# Fitting a minibinder to a strand and helix of a Clostridium phosphodiesterase

An isoleucine on one of the target's helices stood at the centre of this site, ringed by hydrophobic side chains from a 94-residue minibinder. The target was a glycerophosphodiester phosphodiesterase family protein from Clostridium, possibly a single domain of it. All structures described here were predicted by computer, and all outcomes came from scoring their interfaces rather than from measurement.

Target sequence: MINFAHRGASFDYPENTILSLKEGIKAEANGLEIDVHKTKDNEIVVIHDENIERTYIGRGLVKDFTLEELRNFKSRKKLFREHPECYIPTLEEVLSLVKGQDITLNIELKTDEIHYKGIESNVISLINKYELNQKVILSSFNHDSIRKAQNLDGRIKTAILYDNHIDDVIKYAKDLGVD

Starting binder sequence: MERLLEVLKELAKRYGLKAEVVREGGGNVWVRISSDKSPTSFYIALRDDGSLMLVDSDFNFAFMFSGPPSEEERERELENFIKSIYRAFEEEER

The predicted pose of the binder on its target:
């Protein structure tokens, strides 16, 4: 059974940071849930919102910054503002963190508001690079992203996120997998 | 949480399915749903943020109803989960 630390230990620590993820592992979570977006320079980064404003000091959409620019933003949580592990991570940094751990990683593709070209392929390539195919679940509210992920790699586990009733959910998932 | 668990157990019984709590902790309750007529199991998570999760034992399917739902929406979706599981078992039995 998997107990996921949503965005890490985010009740006590800044969400979706290396610190929060490490503290989730220390609290004996056997899974982590993270959210990914794509930057202007095509890096895959870990943050929940399309913009930086709620969690970091600054404003603007993640897609409009380079990774270097994003690394300059400080956490809005005053106690952690200067902490070396409280920054916007890359997906690669998170994959490196969880490699060798008995941890399942749920990666939410944030493609329901902004349709990042090629993000499904980019994320799967990183998972393959770290040999974490058996430890990752790809999830999304955009079910087209789920279908794309399944078509790109049929061995990657996927999860359908939804907030409005879907009749006969198991049948829906079977039908989604048939192109 | 206690009410949703009772609702879930009653729903499973109504459809002739077994419901067994297999883990409590970390703010979640995991319930195994099974049938005497199949080796396959499904798992439903009742999560502390109000979301509901449905997975099969082989992780061929995973769903998370979130957002966060009202109490009424959660109970309705639990019935939807149980009905879907029941239909899946019926298809397997043929």
């Amino acid at each position: 059974m998997i107990n996921f630390a949503h965005r890490g230990a985010s009740f006590d620590y800044p969400e979706n940071t290396i610190l929060s993820l490490k503290e989730g592992i220390k609290a004996e979570a056997n899974g982590l849930e993270i959210d990914v977006h794509k930057t202007k320079d095509n890096e895959i980064v870990v943050i929940h919102d399309e913009n930086i404003e709620r969690t970091y000091i600054g404003r603007g959409l993640v897609k409009d910054f380079t990774l270097e620019e994003l690394r300059n933003f400080k956490s809005r949580k005053k106690l952690f503002r200067e902490h070396p592990e409280c920054y916007i991570p890359t997906l690669e940094e998170v994959l490196s963190l969880v490699k060798g751990q008995d941890i399942t990683l749920n990666i939410e593709l944030k493609t329901d508001e902004i349709h990042y070209k090629g993000i499904e392929s980019n994320v799967i390539s990183l998972i393959n690079k770290y040999e974490l195919n058996q430890k990752v679940i790809l999830s999304s509210f955009n079910h087209d992203s789920i279908r794309k992920a399944q078509n790109l790699d049929g061995r990657i586990k996927t999860a359908i996120l939804y907030d409005n009733h879907i009749d006969d959910v198991i049948k829906y998932a079977k039908d989604l997998g048939v192109d | 949480m206690e009410r949703l668990l009772e609702v879930l157990k009653e729903l499973a019984k109504r459809y002739g399915l077994k419901a067994e709590v297999v883990r409590e902790g970390g703010g979640n309750v995991w319930v195994r749903i099974s049938s005497d007529k199949s080796p396959t199991s499904f798992y439903i998570a009742l999560r502390d943020d109000g979301s509901l999760m449905l997975v099969d034992s082989d992780f061929n399917f995973a769903f998370m109803f979130s957002g966060p739902p009202s109490e009424e929406e959660r109970e309705r979706e639990l019935e939807n989960f149980i009905k879907s599981i029941y239909r899946a078992f019926e298809e397997e039995e043929r």

That isoleucine was target I170. Beside it, the binder's fifth strand paired edge to edge with target I160 and Y162 through backbone hydrogen bonds. The binder's second helix ran past target H165, D168 and K174, while its first strands reached the target's N-terminus. Each design was made from, and compared with, the best sequence up to that point, called the parent sequence.

## The paired strand and its surroundings

F63Y gave a predicted loss. On the binder's fifth strand, F63 had rested against target I160, V169, I170 and A173, whereas tyrosine kept only I160 and V169. Nearby binder side chains also lost packing, although A62 gained a backbone hydrogen bond to target T158. The added hydroxyl probably suited this nonpolar pocket poorly, and the substitution was dropped.

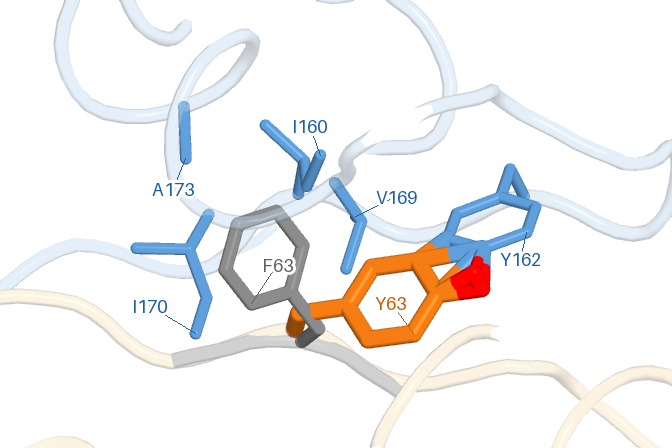
F63Y is shown with the old side chain in gray, the new one in orange, and target I160, Y162, V169, I170 and A173 in blue. Only one of the repeated predictions is pictured each time, with dashes for its possible hydrogen bonds; some don't hold up in repeat predictions, and the text doesn't count them.

F59W/S66K was predicted to boost binding and became the parent sequence. These positions lay in the loops at either end of the fifth strand. W59 preserved the packing on target I137 and K157 and added a hydrogen bond to the T158 backbone, which a phenylalanine ring cannot donate. K66 retained the backbone bond to target Y162, and its longer side chain reached F141. Either substitution, or both, could have supplied the gain.

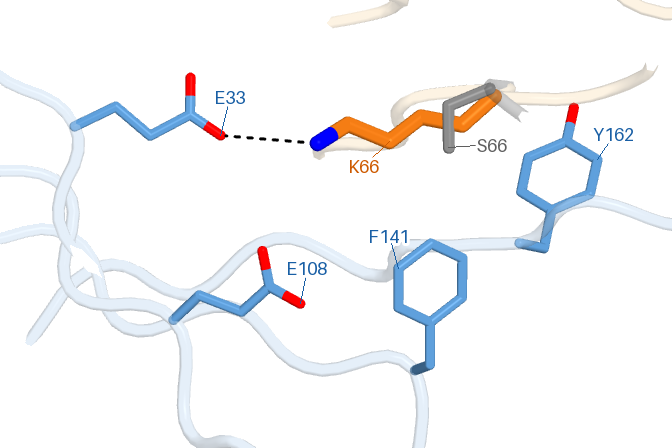
S66K is shown with target E33, E108, F141 and Y162.

With L54N/F61Y, predicted affinity was lower, and the parent sequence stood. Binder Y61 lay against target I170, A173 and K174 just as phenylalanine had. On the fourth strand, however, L54 had covered target I170, while N54 only grazed V169. Losing that hydrophobic cover was a plausible cause, although the tyrosine could also have contributed.

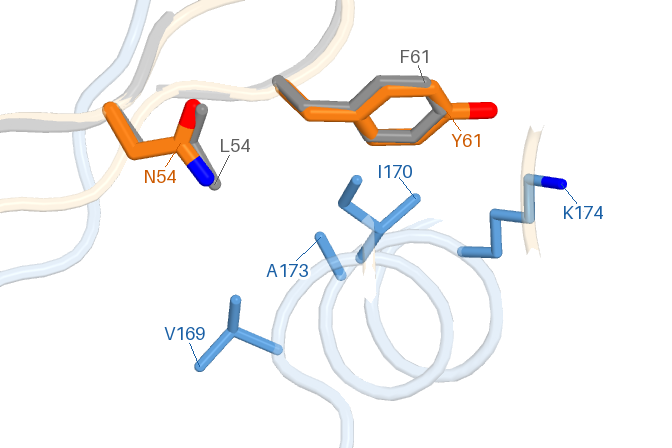
L54N/F61Y is shown with target V169, I170, A173 and K174.

## The target's N-terminus and the binder's loops

R23E left predicted binding about the same and was not kept. On the binder's first strand, glutamate hydrogen-bonded to the backbone of target M1, as arginine had, and also leaned against that residue. The sign of the charge seemed to matter little here.

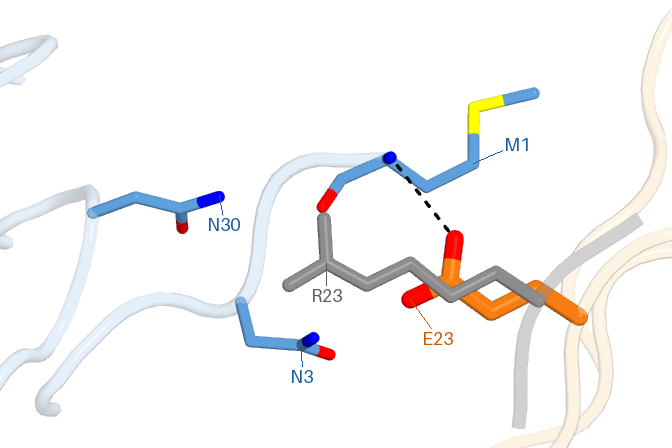
R23E is shown with target M1, N3 and N30.

G25D was predicted to be harmless, but offered no reason to change the parent sequence. Glycine and aspartate at this first-strand position both merely brushed target N3, so the new carboxylate found no firm partner.

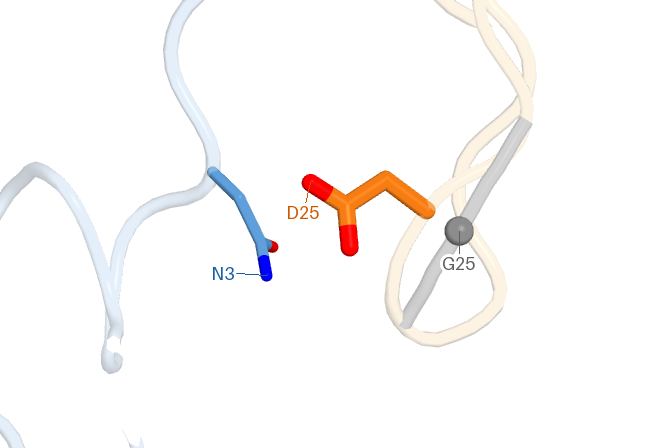
G25D is shown with target N3.

The K66N/G67V design was inferior by the score and was set aside. Binder N66 still met target F141 and bonded to the Y162 backbone, while V67 gave up glycine's faint contacts with Y162 and D163. Elsewhere, binder F63 gained packing on target Y162, but R23 lost its bond to target M1 and F61 lost target K174. Valine may have restricted a loop that needed glycine's flexibility, though the loss of lysine could not be ruled out as the cause.

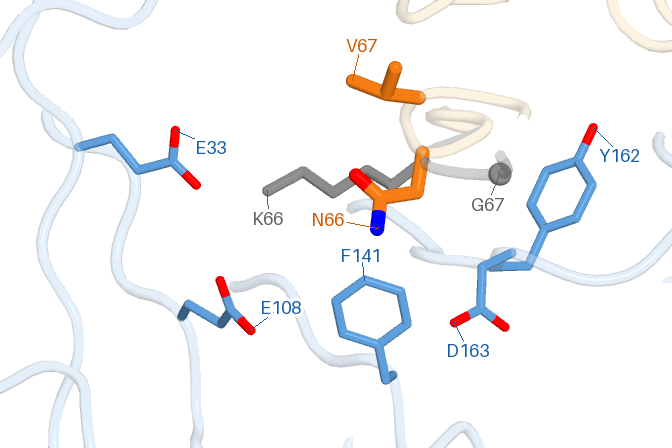
K66N/G67V is shown with target E33, E108, F141, Y162 and D163.

W59Q/S84M brought a large predicted loss and was discarded. The complex could not be modelled reliably, so only the old contacts offered clues. Binder W59 had spread its ring over target I137 and K157. S84, on the second helix, had nestled against target D168 and I170, hydrogen-bonding to D168 and to the backbone of V169 and I170. Methionine is bulkier and lacks the hydroxyl, and glutamine lacks the ring, so both sites may have suffered.

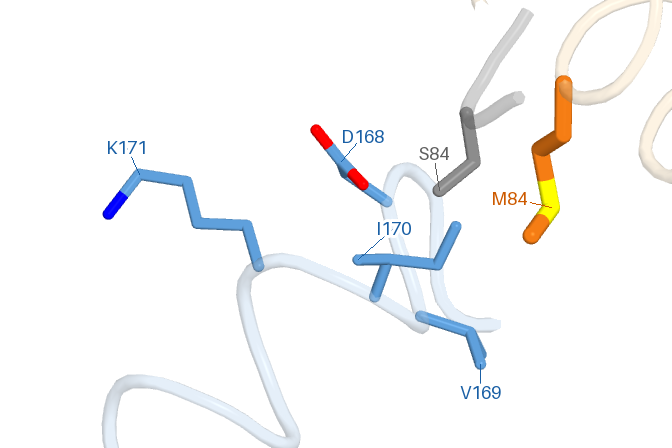
S84M is shown with target D168, V169, I170 and K171.

R23I made no appreciable difference to predicted affinity and was not carried forward. Isoleucine gave up arginine's hydrogen bond to the backbone of target M1 and formed no lasting contact in its place. Together with R23E, this suggested that the position contributed little.

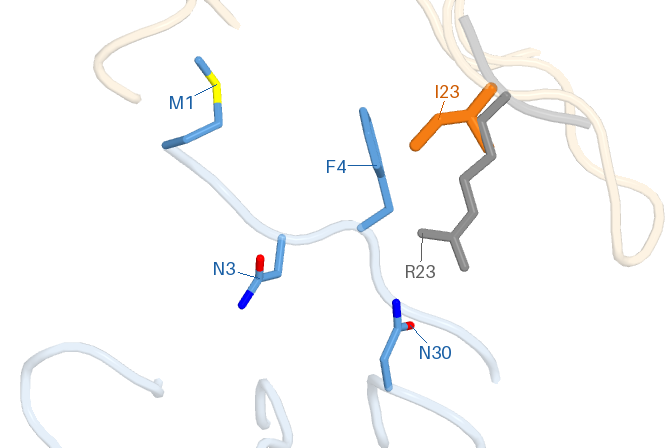
R23I is shown with target M1, N3, F4 and N30.

## Along the target's helix

I85L was predicted to be harmful, so isoleucine stayed. Both isomers only skimmed target I170 from the binder's second helix, but with leucine, binder L54 and A88 no longer packed on I170. Binder K66 gained a salt bridge to target E108 and contact with L161, apparently without making up the difference. Moving a side chain's branch point may thus have disturbed how its neighbours fitted.

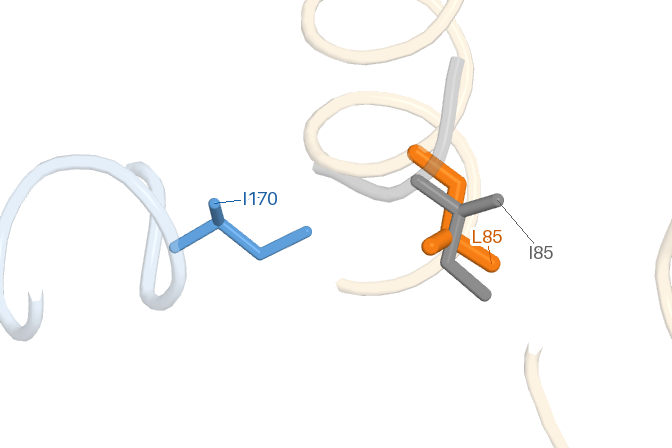
I85L is shown with target I170.

P68G/E91Q scored about level with the parent sequence, which was retained. Glycine removed a marginal contact between the binder's loop and target D163. On the second helix, Q91 only grazed target K174, where glutamate had formed a salt bridge. Ion pairs at an interface's rim compete with water, which may explain why this one appeared dispensable.

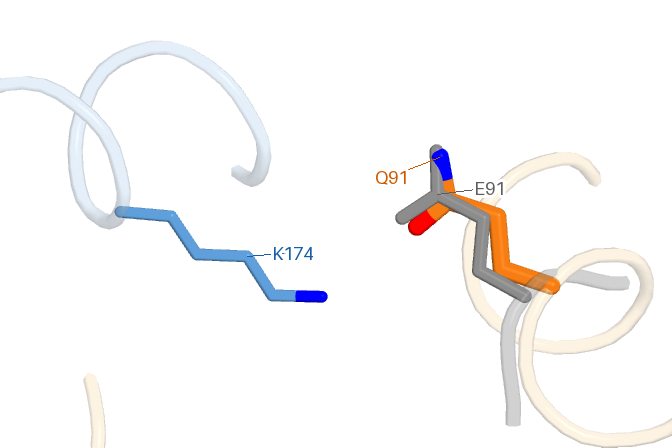
E91Q is shown with target K174.

R47M/F61R was predicted to diminish binding and went no further. On the binder's third strand, methionine abolished the salt bridge to target E33. R61 touched target A173 but lost the ring's packing on I170 and K174, and its positive charge was probably unwelcome near that lysine. Target T158 also exchanged its hydrogen bond with binder W59 for one with A62. The costs of the two substitutions could not be separated.

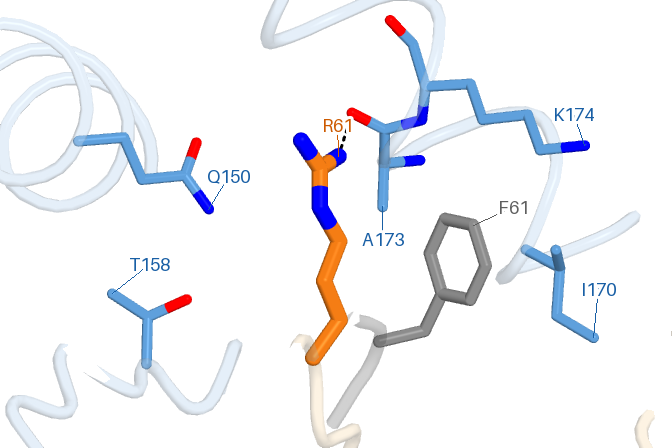
F61R is shown with target Q150, T158, I170, A173 and K174.

## The binder's sheet and second helix

For W30V/W59D, the outcome was a predicted loss, and neither substitution was kept. On the binder's second strand, V30 still packed against target M1. D59, however, lost tryptophan's contacts with target I137 and T158 and scarcely reached K157, despite their opposite charges. Binder A62 gained a backbone bond to T158, but R47 lost target E33, and F61 lost target I170 and K174. The pattern pointed toward position 59 without isolating it.

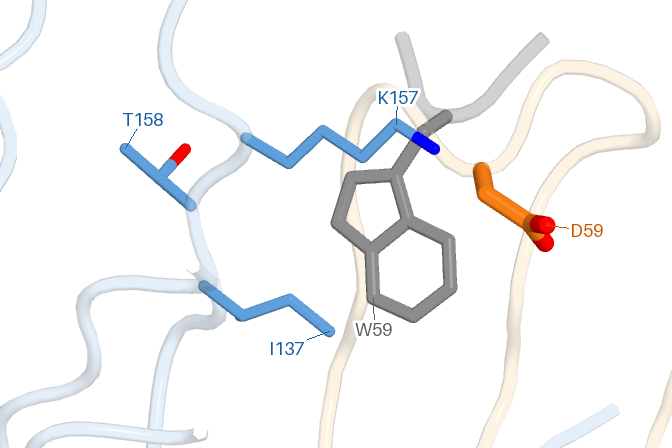
W59D is shown with target I137, K157 and T158.

N28G was neutral by the score and was not adopted. Removing this second-strand side chain erased a hydrogen bond and packing with target N3, while binder K66 picked up contact with target L161. Once again, a contact near the target's N-terminus seemed expendable.

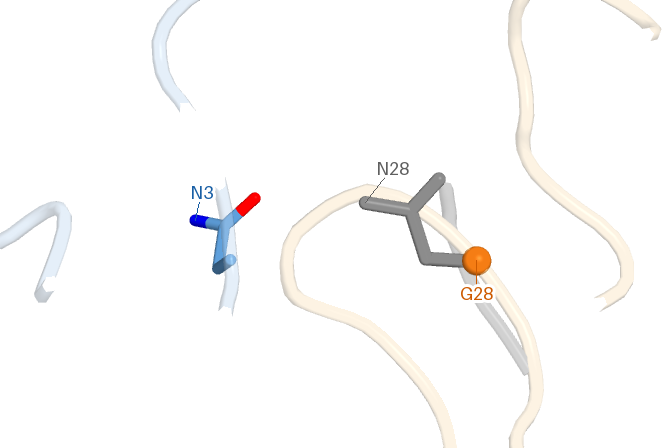
N28G is shown with target N3.

Predicted affinity was far lower with W30R/S84R, leaving the parent sequence in place. No trustworthy bound arrangement emerged. Binder W30 had lain against target M1, and S84 had fitted closely against target D168 through I170, where arginine was probably too large. Both designs that enlarged position 84 fared very badly, which implicated that site, although each carried another substitution.

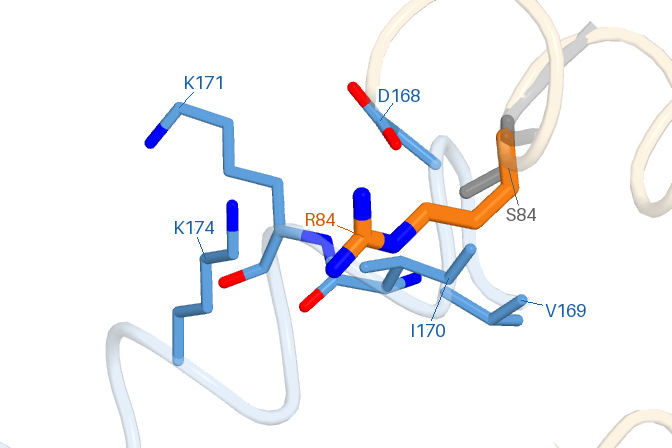
S84R is shown laid onto the earlier design's pose, with target D168, V169, I170, K171 and K174.

F63V gave a predicted gain and became the parent sequence. Valine kept target V169 and gained Y162, while giving up I160, I170 and A173. Binder I85 now packed on target I170, although S84 lost its hydrogen bonds to target D168 and I170, and E91 lost its salt bridge to K174. The contacts alone did not explain the gain. Valine favors strands, and its smaller size may have let the neighbouring helix settle, a reading consistent with the predicted loss for the larger tyrosine.

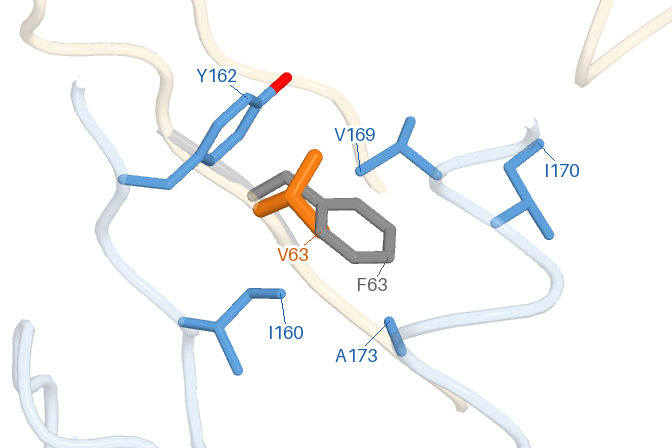
F63V is shown with target I160, Y162, V169, I170 and A173.

## The whole interface

The best design overall carried F59W/F63V/S66K. It was superior to the starting design by the score, and its interface was predicted with confidence.

Final binder sequence: MERLLEVLKELAKRYGLKAEVVREGGGNVWVRISSDKSPTSFYIALRDDGSLMLVDSDWNFAVMFKGPPSEEERERELENFIKSIYRAFEEEER

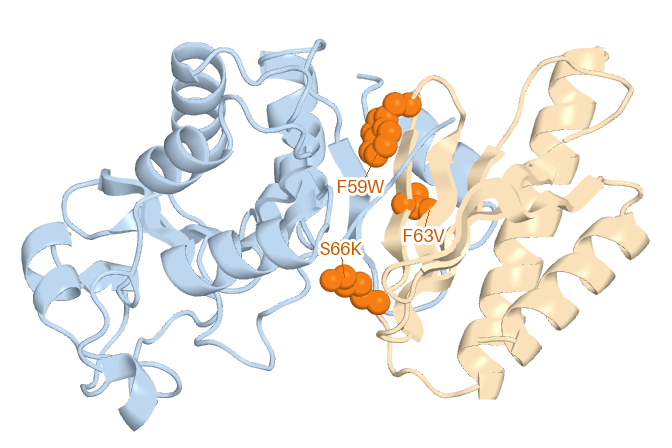
The final complex is shown with the target in pale blue, the binder in pale orange, and the side chains of F59W/F63V/S66K as orange spheres.

The predictions favored a binder whose A62, M64 and K66 paired through their backbones with target I160 and Y162, and whose hydrophobic F42, L54, F61 and I85 enclosed target I170. At binder position 63, compact valine was preferred to phenylalanine, and phenylalanine to tyrosine. The flanking loops did best with W59, offering a ring and a hydrogen-bond donor, together with the long side chain of K66. On the second helix, small, polar S84 appeared to suit the close approach to the target's backbone. Binder E77, N80 and R87 supplied further polar contacts but were never varied.

Binder positions 23, 25, 28, 68 and 91 tolerated the substitutions tried. The predictions disfavored leucine at 85 and, on the evidence of paired substitutions only, bulk at 84, polar or charged replacements at 54, 59 and 61, removal of R47, and the K66N/G67V loop.